# Editing a minibinder against a bacterial transposase domain

A tryptophan on a target helix, with histidine and lysine nearby, marks this site on a bacterial transposase IS200-like domain-containing protein. All structures and binding effects here are computed predictions, not measurements.

Target: MIHKNSQKRIIVPNAIYFVTTNTYNKFQYFKNVRITHQLIKDIWYVQRVKSFELFGYKINPDHIHILIQPKVENISECMRSLKTNSSRNINKLIISELEQMSSSNLKARSRDRAFKVDKVFLSIPPFKWQKSYIDHIIRGEQDFIQHLKYLQNQSVKHNLTENKYLYINPNVF

Starting 76-residue binder: MSLAEAYGDDPVIRDLLDFGVIIRDNGPREEAEAYERYLRRYVETGDEEALERVAAVADRYGLESAAEDAKEELRA

This is the structural model for those sequences.
């Protein structure tokens, strides 16, 4: 009998996946512009090294949506690579910011900026993704278009100030 | 002197330079070259119309916030 993890991850060769993954405890790491930029860099790095097709993504404060077609490695391998690289690099960023603040707090203007930055980074816990993710296998062209629209409509669901960090591959059809 | 050599210690400008590589690898060559040209013009002269051009390209990748942050960083 299947217990608490009865939902199984289905791996279908050449399938397109719509993936949703949350940050640990839904902490809103991606309200921080520097952390979000690091995540975007890691998405594109992993795209290059895992050779998946990237059709789009939306980064919300505490979760992301990504529309992805694995080509060489399966969806689990692609997502593991993304989570591992982003977690490592985002934590390096957080640590570096905290160390820089402790060593460079002497100038008045730097102090004002450092004080503002210190307060933000002091309240940011070490970065962590939730262990798993939710995926949906795209079932055809209409389903694909519906999920592209879902990415595009994130700002309507939350408000206009949150329509940032949206990518749609210009070559989708 | 390249922009990375001149401004590479500024984390906001470094982000914009790194994004230029992403755009070059994944978009039309002319778009990536325009992005680099406008970024250089903005950083060296403060031309805000050039930054708007950078932002327009960056926005297609979800990166418009990076251009806004560069504007704030360079205003001193």
């Amino acid at each position: 009998m299947i217990h608490k993890n009865s939902q199984k991850r289905i791996i279908v060769p050449n399938a397109i996946y719509f993936v949703t993954t949350n940050t640990y405890n839904k902490f809103q790491y991606f309200k921080n512009v520097r952390i979000t930029h690091q995540l975007i860099k890691d998405i594109w790095y992993v795209q290059r090294v895992k050779s998946f097709e990237l059709f789009g993504y939306k980064i919300n404060p505490d979760h992301i949506h990504i529309l992805i077609q694995p080509k060489v490695e399966n969806i689990s391998e692609c997502m593991r690579s993304l989570k591992t690289n982003s977690s490592r690099n985002i934590n390096k960023l957080i640590i570096s910011e905290l160390e820089q603040m402790s060593s460079s707090n002497l100038k008045a203007r730097s102090r004002d900026r450092a004080f503002k930055v210190d307060k933000v980074f002091l309240s940011i816990p070490p970065f962590k993704w939730q262990k798993s993710y939710i995926d949906h296998i795209i079932r055809g062209e209409q389903d694909f278009i519906q999920h592209l629209k879902y990415l595009q409509n994130q700002s309507v669901k939350h408000n206009l100030t949150e329509n940032k960090y949206l990518y749609i591959n210009p070559n989708v059809f | 002197m390249s922009l990375a050599e001149a401004y590479g210690d500024d984390p906001v400008i470094r982000d914009l330079l790194d994004f230029g590589v992403i755009i070059r690898d994944n978009g039309p060559r002319e778009e990536a070259e325009a992005y680099e040209r406008y970024l250089r013009r903005y950083v060296e002269t403060g031309d805000e119309e050039a930054l708007e051009r950078v932002a327009a390209v960056a926005d297609r990748y979800g990166l418009e916030s990076a251009a806004e942050d560069a504007k704030e960083e360079l205003r001193a």

Binder Ile22, Asn26 and Tyr61 initially surround that tryptophan, Trp44. Each mutant edits the best design so far. Edited residues are the binder's, and the partners they touch are the target's.

## Ala66Asn + Asp69Ser

Problem: Ala66 grazes His37, and Asp69 rests against Val33. Do these edits strengthen or weaken the predicted complex?

Solution: They weaken it greatly, leaving no reliable placement for the binder. Both new residues favor helices less, which may unsettle this segment.

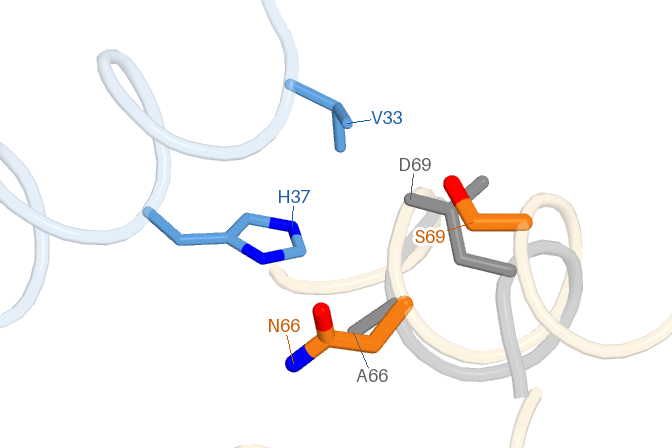
Ala66Asn + Asp69Ser near Val33 and His37, with old side chains gray, new ones orange and target residues blue. Throughout, dashed lines are the polar contacts of just the one model drawn; the discussion ignores those that don't recur across predictions.

## Ala66Leu + Glu73Asn

Problem: Ala66 brushes His37, while Glu73 forms a salt bridge with Arg113. Is predicted binding diminished?

Solution: Yes. Leu66 still only brushes His37, and Asn73, perhaps too short, finds no lasting partner. The starting design stays.

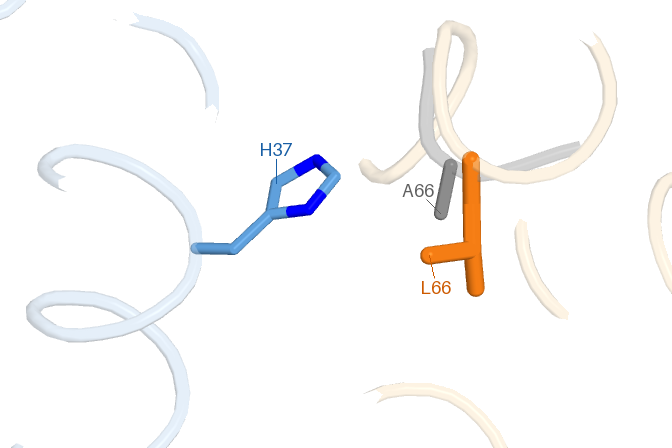
Ala66Leu beside target His37.

## Arg60Leu + Glu73Trp

Problem: Arg60 skims Leu166 and Tyr167, and Glu73 pairs with Arg113. Are these edits worth making?

Solution: Probably, since a gain in binding is predicted. Leu60 also skims Ile168, and Trp73 lies against Arg113, where an aromatic face may suit the positive charge. Binder Ser65 gains a hydrogen bond to His37. Neither edit can be credited alone, and both are carried forward.

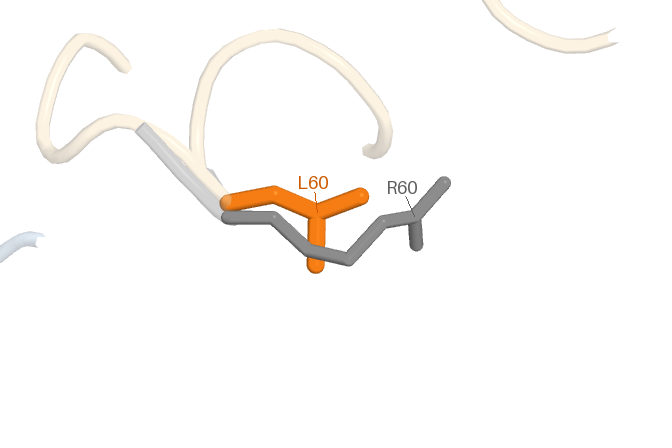
Arg60Leu, with no target residue close enough to draw.

## Tyr42Phe + Trp73Arg

Problem: Tyr42 has no persistent target contact, and Trp73 leans on Arg113. Does the modelled complex become stronger or weaker?

Solution: Stronger, so both edits stay. Phe42 remains off the interface, while Arg73 packs against Arg34 despite their like charges. Binder Leu63 and Glu64 pick up contacts with His37 and Tyr165, respectively, as Asp15 and Ser65 lose hydrogen bonds to His37. A better-seated loop may explain the gain.

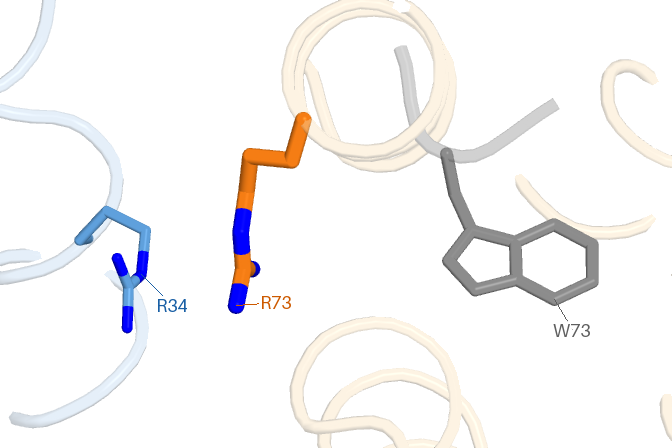
Trp73Arg near target Arg34, with the old binder laid onto the new pose.

## Leu60Gln + Ser65Arg

Problem: Leu60 lightly touches Leu166 and Tyr167, and Ser65 hydrogen-bonds to Lys164. Is expected binding reduced?

Solution: No, it is enhanced. Gln60 stays peripheral, but Arg65 packs against Val33 and Asn163 and hydrogen-bonds to the latter. Binder Asp59 gains a salt bridge with Lys164, whose backbone now bonds to Glu64. This polar network plausibly secures the target's loop. The mutant becomes the best design so far.

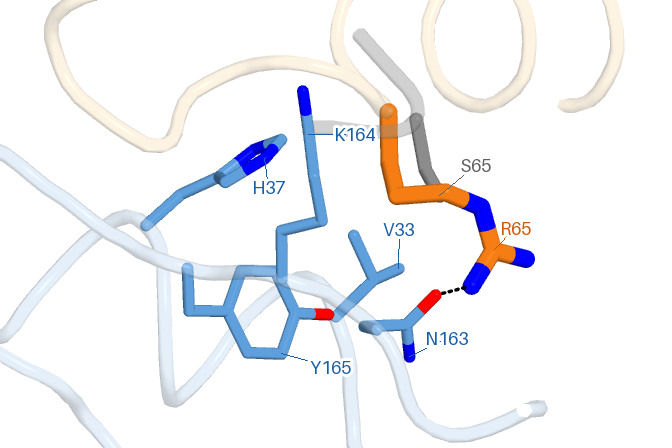
Ser65Arg among target Val33, His37, Asn163, Lys164 and Tyr165.

## Asp59Tyr + Gln60Ala

Problem: Asp59 pairs with Lys164, and Gln60 grazes the strand from Leu166 to Ile168. Is this pair worthwhile?

Solution: Probably not, as predicted binding falls sharply. Tyr59 packs against and hydrogen-bonds to Lys164 but cannot offset its charge, a likely cost. Ala60 no longer reaches Ile168, and binder Arg65 loses its bond to Asn163.

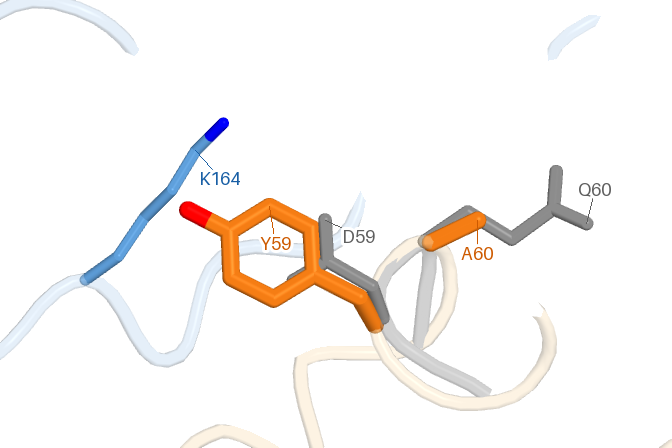
Asp59Tyr + Gln60Ala near target Lys164.

## Leu63Asn + Glu64Asp

Problem: Leu63 sits against His37 and Ile40. Glu64 packs on Lys164 and Tyr165 and hydrogen-bonds to their backbone. Do the edits strengthen or weaken the computed complex?

Solution: They weaken it severely, and no dependable pose emerges. Asparagine probably suits the nonpolar Ile40 poorly, and aspartate may fall short of the backbone.

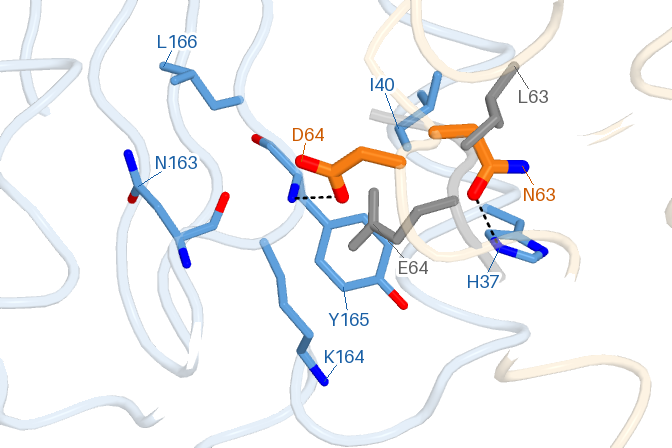
Leu63Asn + Glu64Asp near target His37, Ile40 and Asn163 through Leu166.

## Glu64Gln + Arg73Ala

Problem: Glu64 holds the backbone of Lys164 and Tyr165, while Arg73 lies along Arg34. Does predicted binding suffer?

Solution: Yes, greatly. Gln64 bonds to the backbone of Tyr165 and Leu166 instead, and Ala73 merely grazes Arg113. The Asp59 salt bridge and Arg65 hydrogen bond disappear, suggesting that the network is sensitive to one or both edits.

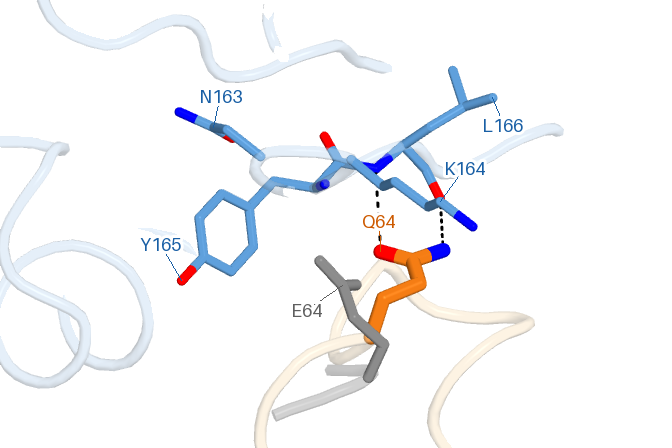
Glu64Gln beside target Asn163 through Leu166.

## Gln60Asn + Arg73Lys

Problem: Gln60 skims Leu166 through Ile168, and Arg73 contacts Arg34. Are these conservative swaps worth it?

Solution: Probably not, because binding is predicted to fall. Asn60 misses Ile168, while Lys73 keeps the Arg34 contact. Binder Asp69 gains a salt bridge with Arg34, which apparently cannot make up for Asp59 and Arg65 losing their bonds to the target's loop.

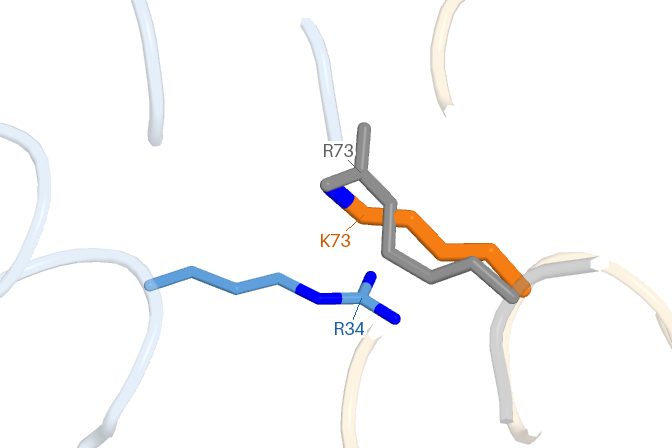
Arg73Lys beside target Arg34.

## Asn26Phe + Gly62Phe

Problem: Asn26 rests on Trp44, and Gly62 makes a backbone-to-backbone hydrogen bond with Leu166. Is the modelled complex strengthened or weakened?

Solution: Greatly weakened, with no trustworthy pose. The close backbone approach at position 62 probably leaves no room for a ring, which could mask any effect of Phe26.

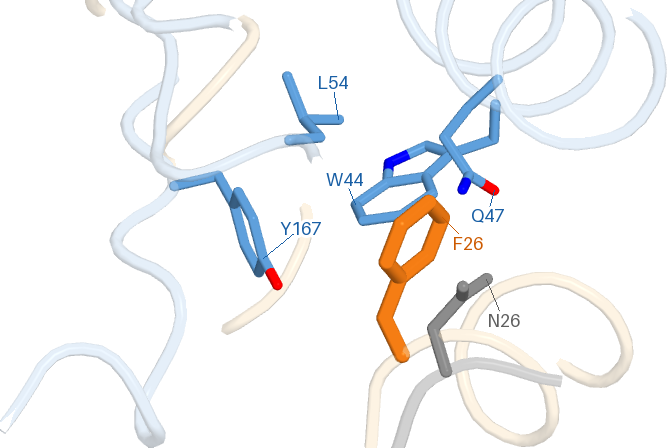
Asn26Phe near target Trp44, Gln47, Leu54 and Tyr167, with the mutant laid onto the earlier pose.

## Phe19Thr + Glu64Tyr

Problem: Phe19 covers His37 and Lys41, and Glu64 grips Lys164 and Tyr165. Is computed binding diminished?

Solution: Yes, drastically, and the binder's position becomes uncertain. Threonine offers much less packing surface, and tyrosine probably cannot reproduce glutamate's hydrogen bonds.

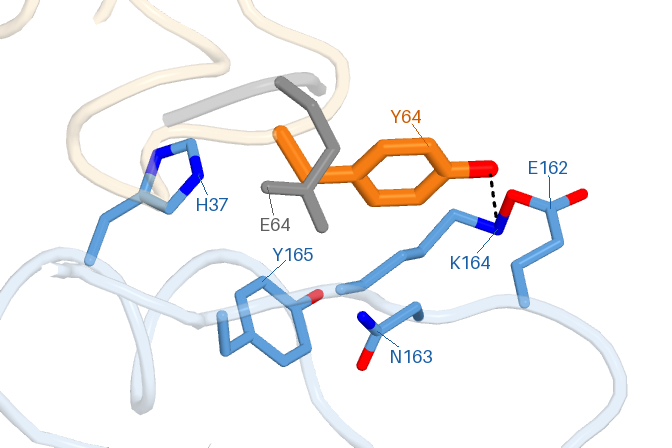
Glu64Tyr near target His37 and Glu162 through Tyr165.

## Asp59Leu + Gly62Ser

Problem: Asp59 pairs with Lys164, and Gly62 bonds to the Leu166 backbone. Would these edits pay off?

Solution: Probably not, given a large predicted loss. The binder moves, putting Leu59 against Leu98 and Glu99, and Ser62 against Pro126. Losing the charge pair, crowding the glycine position, or both may dislodge it.

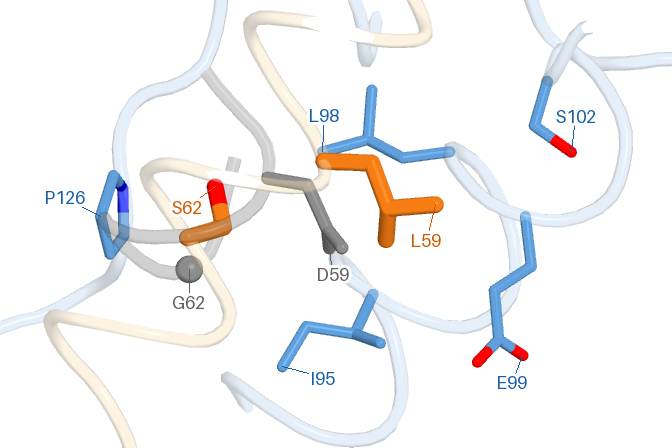
Asp59Leu + Gly62Ser near target Leu98, Glu99 and Pro126, with the old binder laid onto the new pose.

## Gly62Ala + Leu63Tyr

Problem: Gly62 meets the backbone of Leu166, and Leu63 nestles against His37 and Ile40. Does the predicted complex tighten or loosen?

Solution: It loosens considerably. Ala62 touches Tyr165 through Tyr167 without the backbone bond, while Tyr63 keeps leucine's partners. The pose shifts, and binder Asp18 and Phe19 stop packing on Lys41. Added bulk likely pries the surfaces apart.

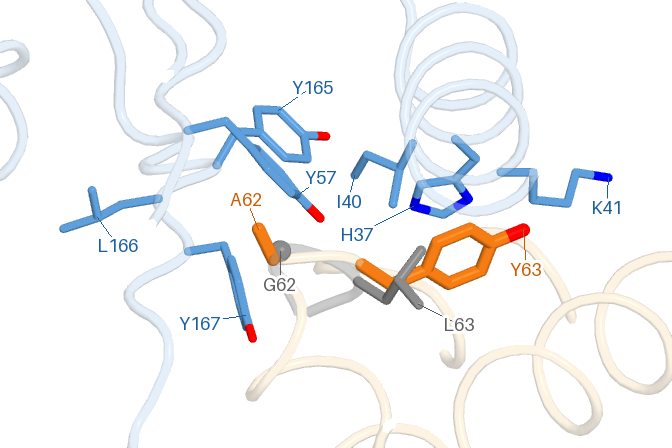
Gly62Ala + Leu63Tyr near target His37, Ile40 and Tyr165 through Tyr167.

## Glu64Ser + Glu68Arg

Problem: Glu64 bonds to the backbone of Lys164 and Tyr165, whereas Glu68 has no stable partner. Is expected binding lowered?

Solution: Yes, by a wide margin. Arg68 forms a salt bridge with Glu162, but Ser64 only brushes the loop, and Asp59 and Arg65 lose their bonds there. The new charge pair seems a poor substitute for that network.

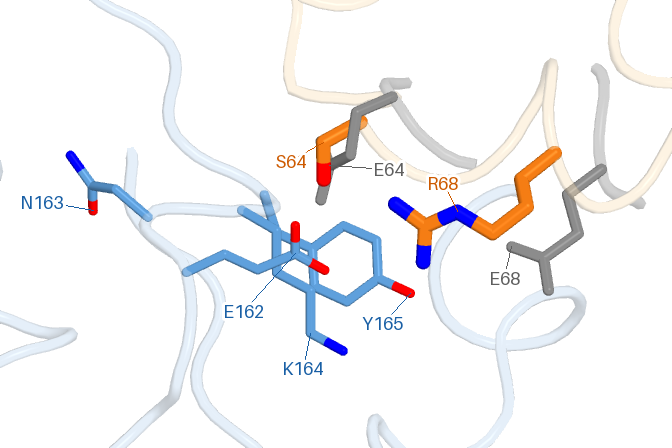
Glu64Ser + Glu68Arg beside target Glu162 through Tyr165.

## Asp15Glu + Arg73Ala

Problem: Asp15 forms a salt bridge with Lys41, and Arg73 packs against Arg34. Is this mutant worth adopting?

Solution: Probably not, as a steep drop in binding is predicted. Glu15 keeps the bridge, Ala73 just grazes Lys116, and binder Asp59 and Glu64 lose their bonds to Lys164. Both mutants with Ala73 fare poorly, hinting that a long side chain helps here, though neither isolates it.

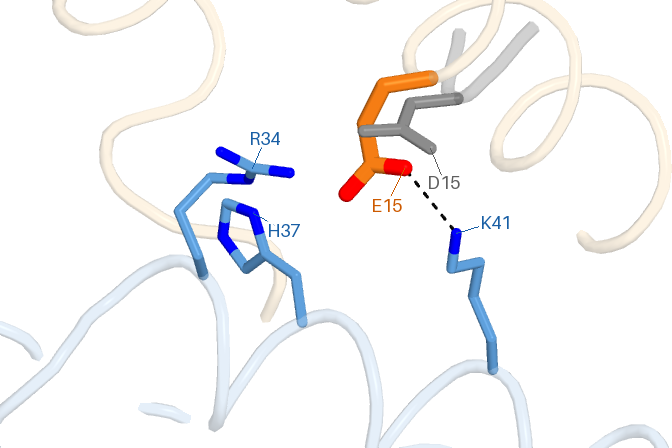
Asp15Glu near target Arg34, His37 and Lys41.

## Asp15Phe + Leu63Trp

Problem: Asp15 pairs with Lys41, and Leu63 fits against His37 and Ile40. Do these edits strengthen or weaken the modelled complex?

Solution: They weaken it greatly, and no credible pose remains. Phenylalanine cannot form the salt bridge, and tryptophan is probably too large for leucine's place.

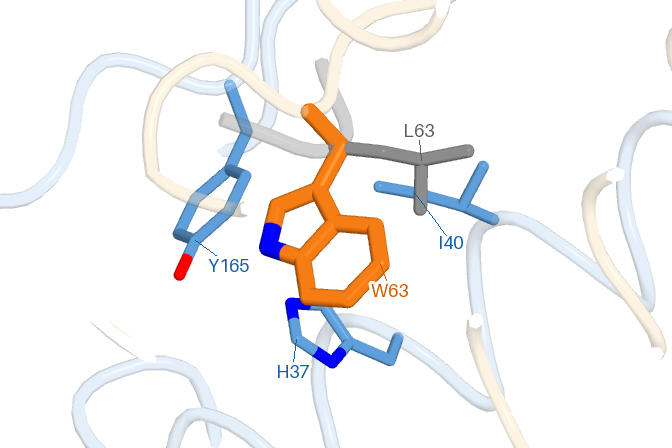
Leu63Trp near target His37, Ile40 and Tyr165.

## What the target wants

The best design overall comes from the Leu60Gln + Ser65Arg mutant and differs from the start by Tyr42Phe + Arg60Gln + Ser65Arg + Glu73Arg. It is predicted to bind far better, with a confidently modelled interface.

Final binder: MSLAEAYGDDPVIRDLLDFGVIIRDNGPREEAEAYERYLRRFVETGDEEALERVAAVADQYGLERAAEDAKERLRA

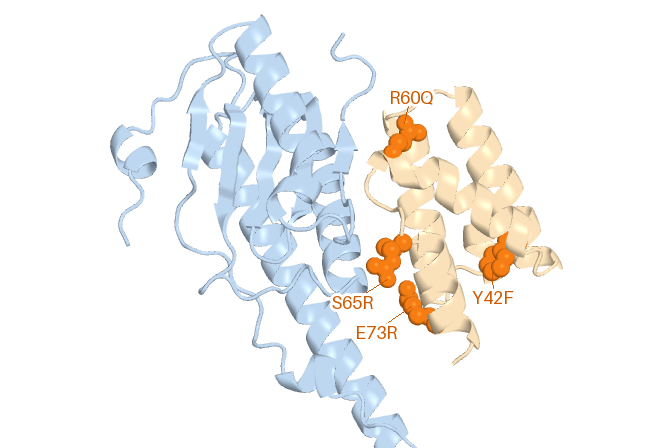
The final complex, with the target pale blue, the binder pale orange and side chains changed from the start as orange spheres.

The predictions favor acidic binder residues at 15 and 18 facing target Lys41, an aromatic Phe19 over His37, and Ile22, Asn26 and Tyr61 around Trp44. In the binder's loop, they favor side-chain-free Gly62 against the Leu166 backbone and medium-sized, nonpolar Leu63 against Ile40. Binder Asp59, Glu64 and Arg65 supply the charge and reach to hold target Asn163 through Tyr165, while long Arg73 lies against Arg34.

Because edits come in pairs, individual preferences remain inferences. The predictions argue against any side chain at 62, a ring or small polar residue at 63, replacing the acids at 59 and 64, and trading the loop's hydrogen bonds for an outlying salt bridge.